The starting design was a 72-residue helical minibinder set against ribosomal RNA small subunit methyltransferase G from Bacillota. All structures described here were computed, and every verdict on binding came from a predicted interface score, not an experiment.

Target sequence: MNNVDMLRNGFKELDIDINEEKLSRLLEFKDILLEWNEKINLTSITDEEEIFIKHFMDSATCLSTGLIKSGDKIIDIGTGAGFPGLVLKILKEDVNMTLLDSLNKRIIYLKEATDKLALDKVELIHGRAEEYGAKKGYREEFDIAVSRAVAPLNVLLEYCMPFVKLGGYFICQKGPSYQEELQDGRKAMEILGGELDKVEEHLLPFSDIRHYIIIIKKVRNTPTKYPRKPGKPSSNPLK

Starting binder sequence: MRKKLPLKELFKLPEFQKIYKKYKKEFEKRGTWFGWRRFHDELEKEAKKINPNYTDDEVDELQEWFMEKMSF

Folding the sequences together gives this model.
Amino acid sequence: MNNVDMLRNGFKELDIDINEEKLSRLLEFKDILLEWNEKINLTSITDEEEIFIKHFMDSATCLSTGLIKSGDKIIDIGTGAGFPGLVLKILKEDVNMTLLDSLNKRIIYLKEATDKLALDKVELIHGRAEEYGAKKGYREEFDIAVSRAVAPLNVLLEYCMPFVKLGGYFICQKGPSYQEELQDGRKAMEILGGELDKVEEHLLPFSDIRHYIIIIKKVRNTPTKYPRKPGKPSSNPLK
Amino acid sequence: MRKKLPLKELFKLPEFQKIYKKYKKEFEKRGTWFGWRRFHDELEKEAKKINPNYTDDEVDELQEWFMEKMSF
């Protein structure tokens, strides 16, 4: 099976709508990612098939939730190389995507990528989640916050929940240890105005990798005390 | 004082391989959040032995690189 067929068949297995234009953009994105990855540290995964499975298909599982609608305002907190946010934007072009990362060199790369891919309705932010989550125009303005960042769930909750509007969702991607993270994040979730809605298990196509989508509904506004100052959430996580 | 090494080169060094294997084993046993801060601190310590000017951002990038290798 050639690599284009692998990508097409993988998305079909995930029941994700795909066409030749979306496939072409994903392949172009891969090329841009690998070119920039020679210059800055974007990903340790450089094999094409692994990128398709571990980055593209993994990112796409956020769409399986059915929660992301046309016209939604979405923020990807700690987007890194653009996962999941840039993949979601390619696959569902009619969303308003904000990509936030604390490293300026990553934002520069994302600017070139979004320009070359001719994606509109993308905002790029070089900044800290702790600052922007308190900021007018951003605080509780998003339908969906997404994150695949490597931090513990209780830390991610403080980064992400302040962005989510009442009735919106935080969608968090986690590996097999998600149950322990949910237990450790239970109080943080309650404090920050969230309630566990669902956990979706996904087997990534062409692999034995099981990843989990944790869906948290915003049921109350986040207290103005949160997010705490930059560095505080990671050094002293809510418990 | 040695020049900073790219993350790919740090990953190959024996001391960094020891840290990687130690925390991969712990994370497989107890989940990826267990020891997350200690992992960062150990990476920072070894990186700064090579060059004391490695920044917090560079250590964060190194930790992300290692976690990506473990989780996928």
């Amino acid at each position: 099976m050639n690599n284009v067929d692998m990508l097409r068949n993988g998305f079909k297995e995930l029941d994700i709508d795909i066409n030749e234009e979306k496939l072409s953009r994903l392949l172009e994105f891969k090329d841009i990612l690998l070119e920039w990855n020679e210059k800055i540290n974007l990903t340790s995964i450089t094999d094409e098939e692994e990128i398709f499975i571990k980055h593209f298909m993994d990112s796409a599982t956020c769409l399986s939730t059915g929660l992301i609608k046309s016209g939604d305002k979405i923020i990807d907190i700690g987007t890194g190389a653009g996962f999941p946010g840039l993949v979601l934007k390619i696959l569902k072009e009619d969303v308003n995507m904000t990509l936030l990362d604390s490293l300026n060199k990553r934002i520069i790369y994302l600017k070139e990528a979004t320009d070359k891919l001719a994606l509109d309705k993308v905002e790029l932010i070089h900044g800290r989640a702790e600052e922007y989550g308190a900021k007018k125009g951003y605080r509780e303005e998003f339908d969906i916050a997404v994150s695949r960042a490597v931090a513990p769930l209780n830390v991610l909750l403080e980064y992400c929940m302040p962005f989510v509007k009442l009735g919106g969702y935080f969608i968090c991607q986690k590996g097999p240890s998600y149950q322990e993270e949910l237990q450790d994040g239970r109080k943080a979730m309650e404090i920050l105005g969230g309630e566990l809605d669902k956990v979706e298990e996904h087997l990534l196509p062409f692999s034995d990798i099981r990843h989990y989508i944790i869906i948290i509904k915003k049921v109350r506004n986040t207290p103005t005390k949160y997010p705490r100052k930059p560095g505080k959430p990671s050094s002293n996580p809510l418990k | 004082m040695r020049k900073k090494l790219p993350l790919k080169e740090l990953f190959k060094l024996p001391e960094f391989q020891k840290i990687y294997k130690k925390y991969k084993k712990e994370f497989e046993k107890r989940g990826t959040w267990f020891g997350w801060r200690r992992f960062h601190d150990e990476l920072e310590k070894e990186a700064k032995k090579i060059n004391p000017n490695y920044t917090d951002d560079e250590v964060d990038e190194l930790q992300e690189w290692f976690m990506e290798k473990m989780s996928f």

Helix 4 of the binder supplied most of the modelled interface. Its D57 and E61 rested on target L103, while E61 and E64 formed salt bridges with target K105 and R106, respectively. Further along, M67 lay against target V150, and W65, E68 and K69 gathered around the target loop from T43 to I45.

In binder helix 3, W33 covered target P152 and E181, W36 covered A151 and P152, and R37 hydrogen-bonded to the backbone of target S235. The backbone of binder T32, in the preceding loop, bonded to target S177, and L7 in helix 1 touched target N41. This design was the first template, the running best against which each new variant was judged.

## Trial 1: E to D at position 61

The first mutation shortened binder E61, which touched target L103 and paired with K105, by one methylene group. Predicted affinity was far lower, and the template was retained. The variant could not be placed reliably on the target, so its contacts were unknown. Aspartate may have lacked the reach to serve both partners, despite keeping the charge.

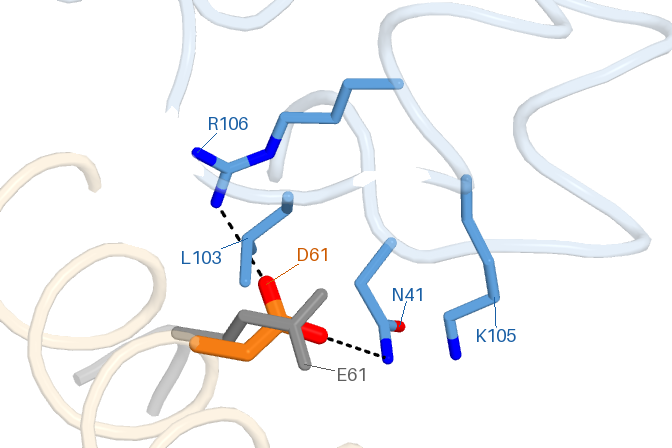
E to D at binder position 61, with the old side chain in gray, the new one in orange, and target N41, L103, K105 and R106 in blue. These views use one predicted model apiece and draw its polar contacts as dashes; the text counts only contacts that most of the models share.

## Trial 2: G to Y at position 31

Binder G31, a loop residue that only grazed target S177, became tyrosine. The variant ranked far better and became the template.

Y31 hydrogen-bonded to the backbone of target V150 and lay against P152 and E181. Nearby, binder W33 left E181, settled on target S235 and P237, and bonded to the S234 backbone. The ring probably filled space that glycine had left empty, and the new contacts of W33 may have added to the benefit.

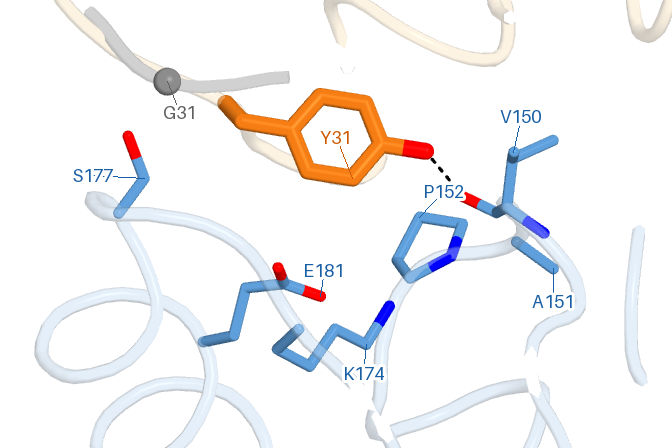
G to Y at position 31, with target V150, A151, P152, K174, S177 and E181.

## Trial 3: Y to Q at position 31

Glutamine replaced the new tyrosine, which had engaged target V150, P152 and E181. The calculation strongly disfavored this mutation.

Q31 lay against target S177 and bonded to it through the binder backbone, while binder W33 lost S234, S235 and P237. Fresh contacts from binder T32 to target E180, and from binder F72 to I45 and K54, evidently did not compensate. A flexible polar side chain seemed unable to hold the place the ring had occupied.

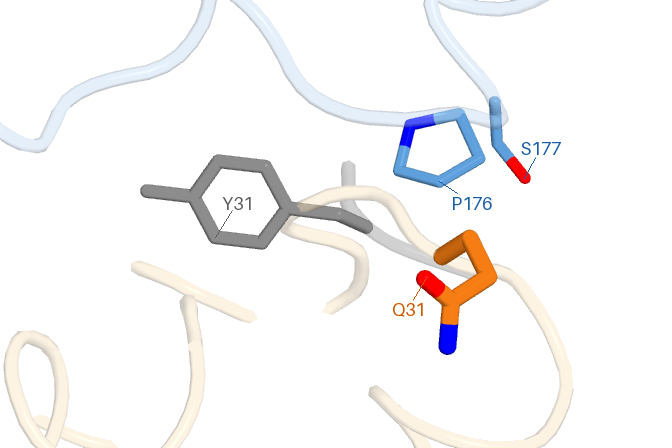
Y to Q at position 31, with the old binder superimposed on the new pose, near target P176 and S177.

## Trial 4: E to K at position 61

This mutation reversed the charge of binder E61, the partner of target L103 and K105. The result was far inferior by the score. K61 still touched L103, but the salt bridge was gone, and a positive charge near target K105 and R106 was probably repelled. Together with trial 1, this suggested that the position needed both the charge and the length of glutamate.

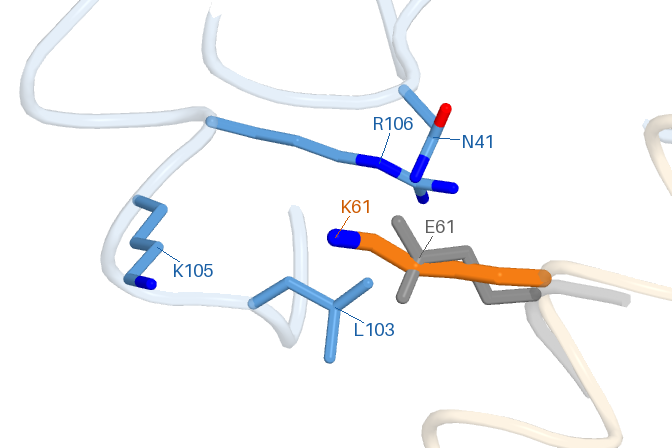
E to K at position 61, with target N41, L103, K105 and R106.

## Trial 5: Y to H at position 31

Histidine put a smaller, more polar ring where binder Y31 had spanned target V150, P152 and E181. It ranked worse, and tyrosine stayed.

H31 touched and hydrogen-bonded to E181 but reached neither V150 nor P152. Some contacts appeared elsewhere, while the bonds from binder W33 to target S234 and from binder E68 to target H55 disappeared. Partial filling of the site may explain why histidine cost less than glutamine.

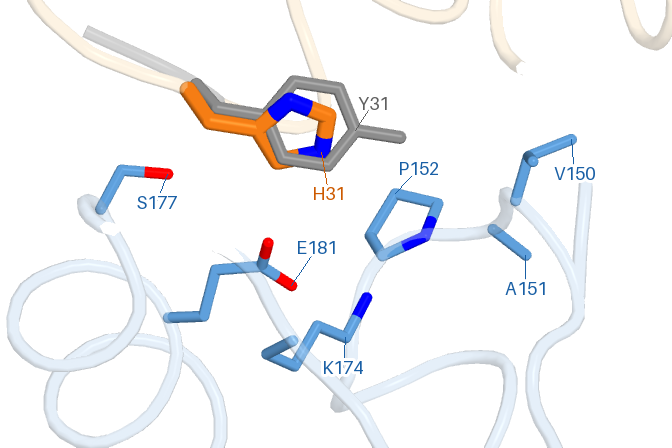
Y to H at position 31, among target V150, A151, P152, K174, S177 and E181.

## Trial 6: R to F at position 37

In the current template, binder R37 in helix 3 made only glancing contact with target S234. Changing it to phenylalanine was computed to be highly unfavorable. F37 found no consistent partner, although binder R30 gained a salt bridge to target D184. The contacts did not explain so large a drop.

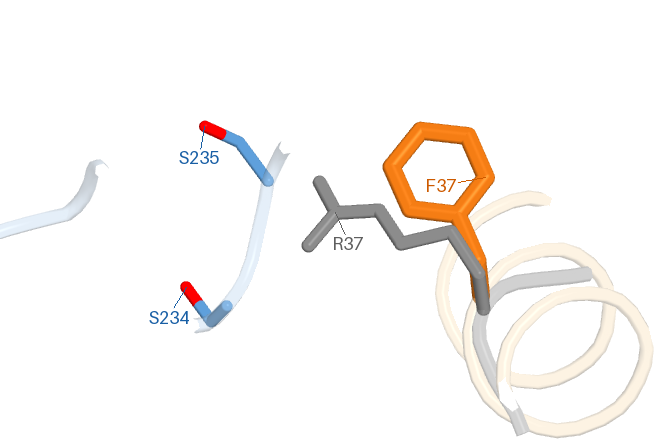
R to F at position 37, beside target S234 and S235.

## Trial 7: E to I at position 68

Isoleucine replaced binder E68 in helix 4, which had hydrogen-bonded to target T43, S44 and H55 and rested on T43 and I45. Predicted affinity was lower.

I68 kept only the contact with I45, and the backbone of binder K69 picked up a bond to S44. A hydrocarbon side chain cannot accept hydrogen bonds from threonine or serine, so loss of the polar network was the likely cost.

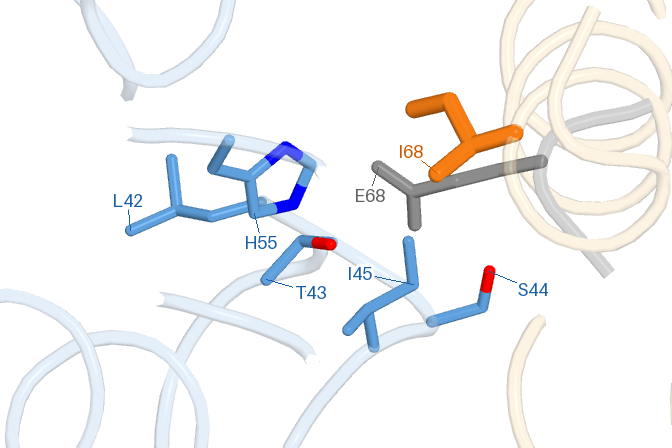
E to I at position 68, with target L42, T43, S44, I45 and H55.

## Trial 8: R to P at position 37

Binder R37, at the fringe of target S234, was next exchanged for proline. The variant ranked far worse.

P37 made no lasting target contact, and binder Y31 left target V150, P152 and E181 for S177. Proline lacks the amide hydrogen used in helical bonding and may have disturbed helix 3 and the adjoining loop. Since phenylalanine also fared badly, however, losing arginine could itself have been the main problem.

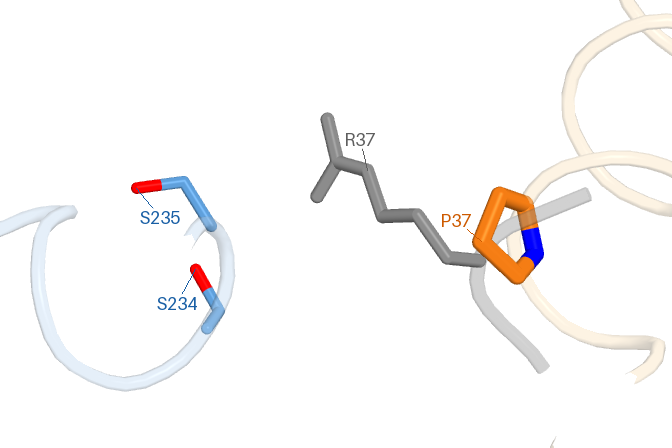
R to P at position 37, beside target S234 and S235.

## Trial 9: S to D at position 71

Binder S71, at the end of helix 4, brushed target K54 and H211 and was changed to aspartate. The ranking was essentially unchanged, so the template kept serine. D71 hydrogen-bonded to H211, and binder Y31 added contacts with target S177 and E180. The cost of stripping water from a carboxylate may have cancelled these gains.

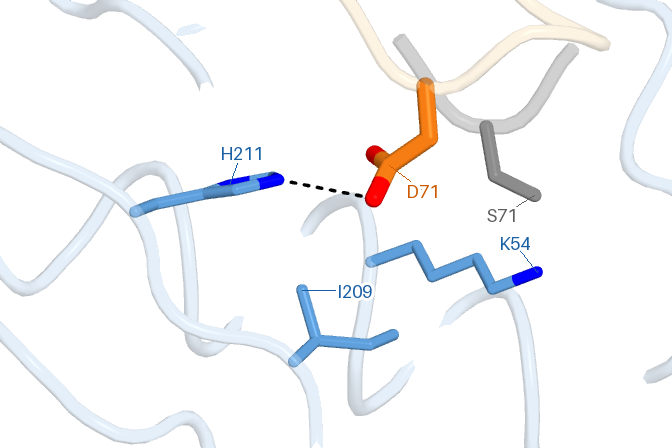
S to D at position 71, with target K54, I209 and H211.

## Trial 10: W to D at position 33

Aspartate replaced binder W33, whose indole had covered target P152, S235 and P237 and which had bonded to the S234 backbone. The mutation was disfavored by the calculation.

D33 retained P237 and formed a salt bridge with target K239, but gave up the other partners. Proline rings offer good surfaces for aromatic side chains, and one charge pair apparently could not replace that broad coverage.

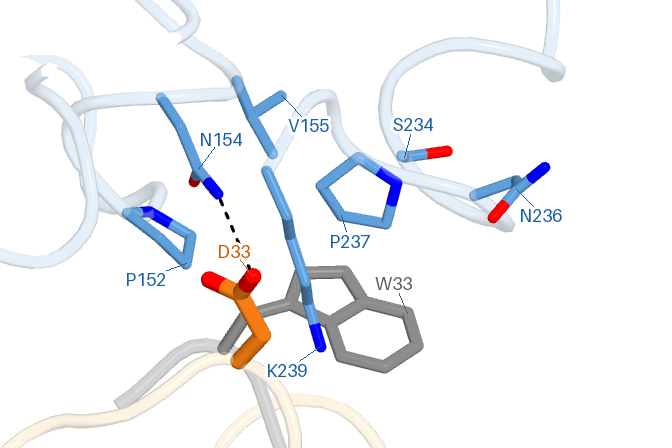
W to D at position 33, with target residues including P152, S234, P237 and K239.

## Trial 11: R to K at position 30

Binder loop residue R30, which lay against target E180 and formed a salt bridge with it, became lysine. Predicted affinity stayed about level, and the mutation was not carried forward. K30 reproduced both interactions, suggesting that either long, positive side chain could serve.

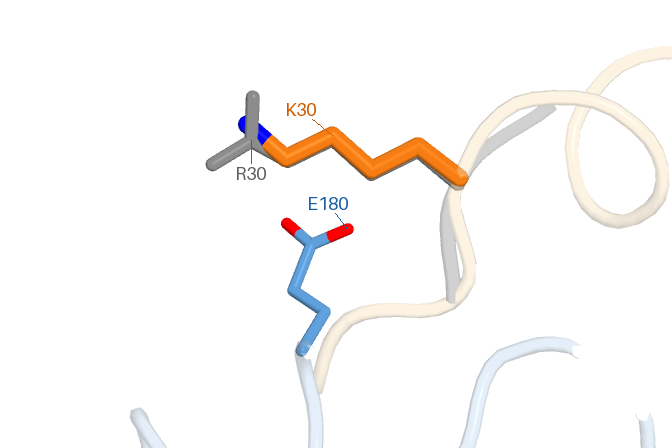
R to K at position 30, next to target E180.

## Trial 12: R to E at position 37

Glutamate reversed the charge of binder R37, still only lightly in touch with target S234. This was far inferior by the score.

E37 skimmed target S235, and binder W33 gained contact with K239. Aromatic, cyclic and acidic replacements had now all been costly. Arginine may have supported the binder's fold or its longer-range electrostatics, but the contacts left the cause unresolved.

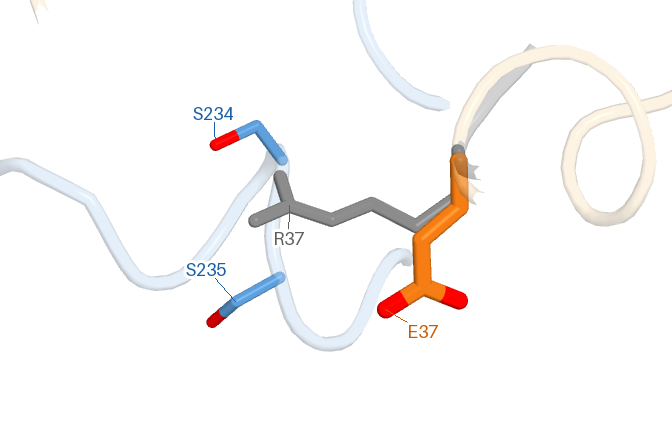
R to E at position 37, beside target S234 and S235.

## Trial 13: S to Y at position 71

Tyrosine replaced binder S71, which had scarcely reached target K54 and H211. The mutation was computed to be favorable and joined Y31 in the template.

Y71 hydrogen-bonded to target D58 and H211 and nestled against R148, K174 and H211. Binder F72 gained target I45 and K54, binder K8 took over from L7 at N41, and E68 lost its bond to target H55. A long ring with a polar tip probably bridged a gap that serine and aspartate were too short to cross.

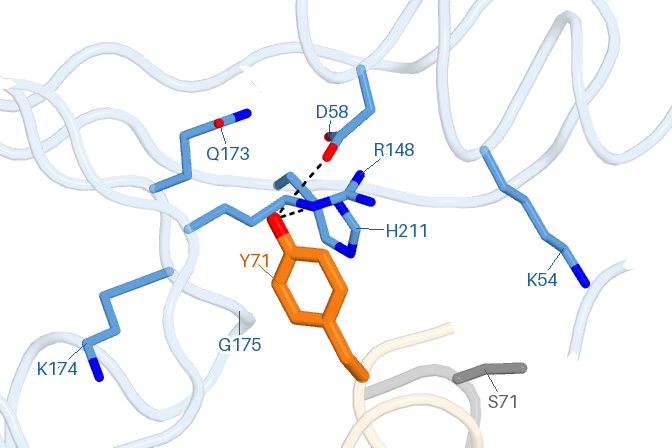
S to Y at position 71, with target residues including K54, D58, R148, K174 and H211.

## Trial 14: Y to L at position 31

On the new template, leucine replaced binder Y31, which still bonded to target V150 and touched P152 and E181. The two designs ranked about equally, and tyrosine was kept.

L31 touched only E181. Binder W33 lost target P152, while binder E64 gained V150. The tyrosine's hydrogen bond thus appeared dispensable, at least on this template. Bulky, largely nonpolar character better explained why tyrosine and leucine suited a site where glycine, glutamine and histidine did less well.

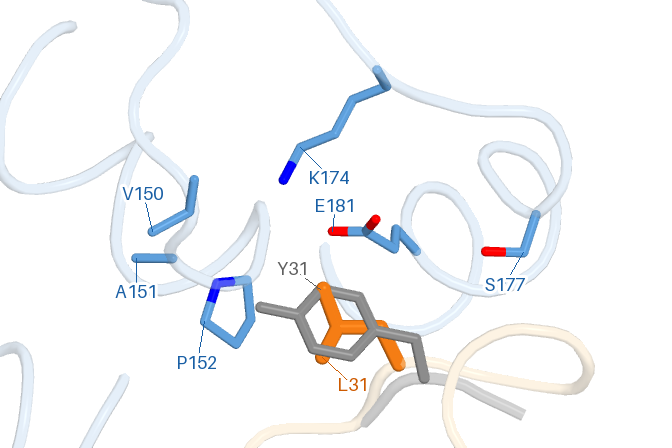
Y to L at position 31, with target V150, A151, P152, K174, S177 and E181.

## Trial 15: M to L at position 67

Binder M67 in helix 4, resting on target V150, became leucine. The change was computed to be roughly neutral, and methionine remained.

L67 still covered V150. Binder R30 gained a salt bridge to target E180, while binder W33 and E68 lost contact with P152 and I45, respectively. Either hydrophobic side chain seemed adequate against the valine.

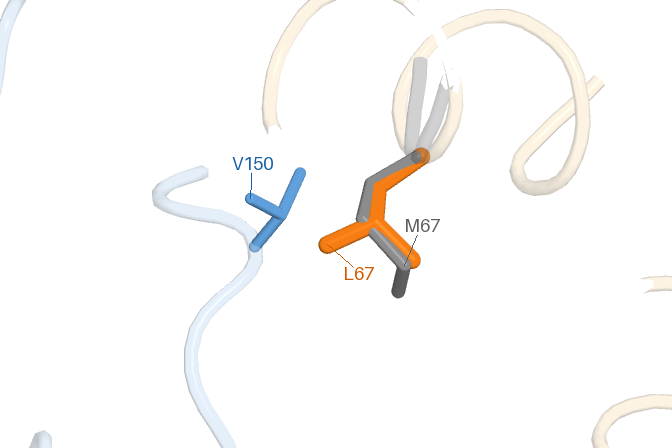
M to L at position 67, next to target V150.

## The final design and the target's preferences

The best design was that of trial 13, combining G to Y at position 31 with S to Y at position 71. It ranked far better than the start, and its interface was predicted with confidence.

Final binder sequence: MRKKLPLKELFKLPEFQKIYKKYKKEFEKRYTWFGWRRFHDELEKEAKKINPNYTDDEVDELQEWFMEKMYF

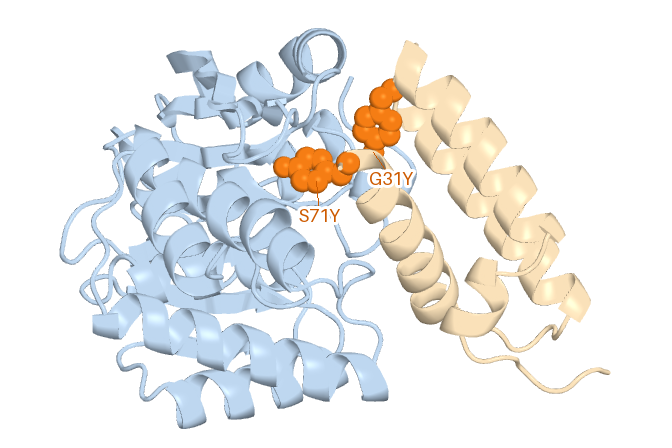
The whole final complex, with the target in pale blue, the binder in pale orange, and binder Y31 and Y71 as orange spheres.

The predictions favored large side chains around target P152: tyrosine or leucine at binder position 31, and tryptophan at 33, extending toward target P237. Along helix 4 they favored glutamate at 61 for target K105, glutamate at 68 for T43 and S44, and tyrosine at 71 to reach D58 and H211. Arginine was preferred at 37 despite its sparse contacts. Position 30 accepted arginine or lysine, and 67 accepted methionine or leucine. Other interface residues of the binder, including W36, E64 and W65, were never varied, so their importance remained untested.

The changes to avoid, by these calculations, were shortening or reversing the acid at 61, placing glycine or the more polar glutamine or histidine at 31, trading the ring at 33 for a small acid, making 68 nonpolar, and replacing R37.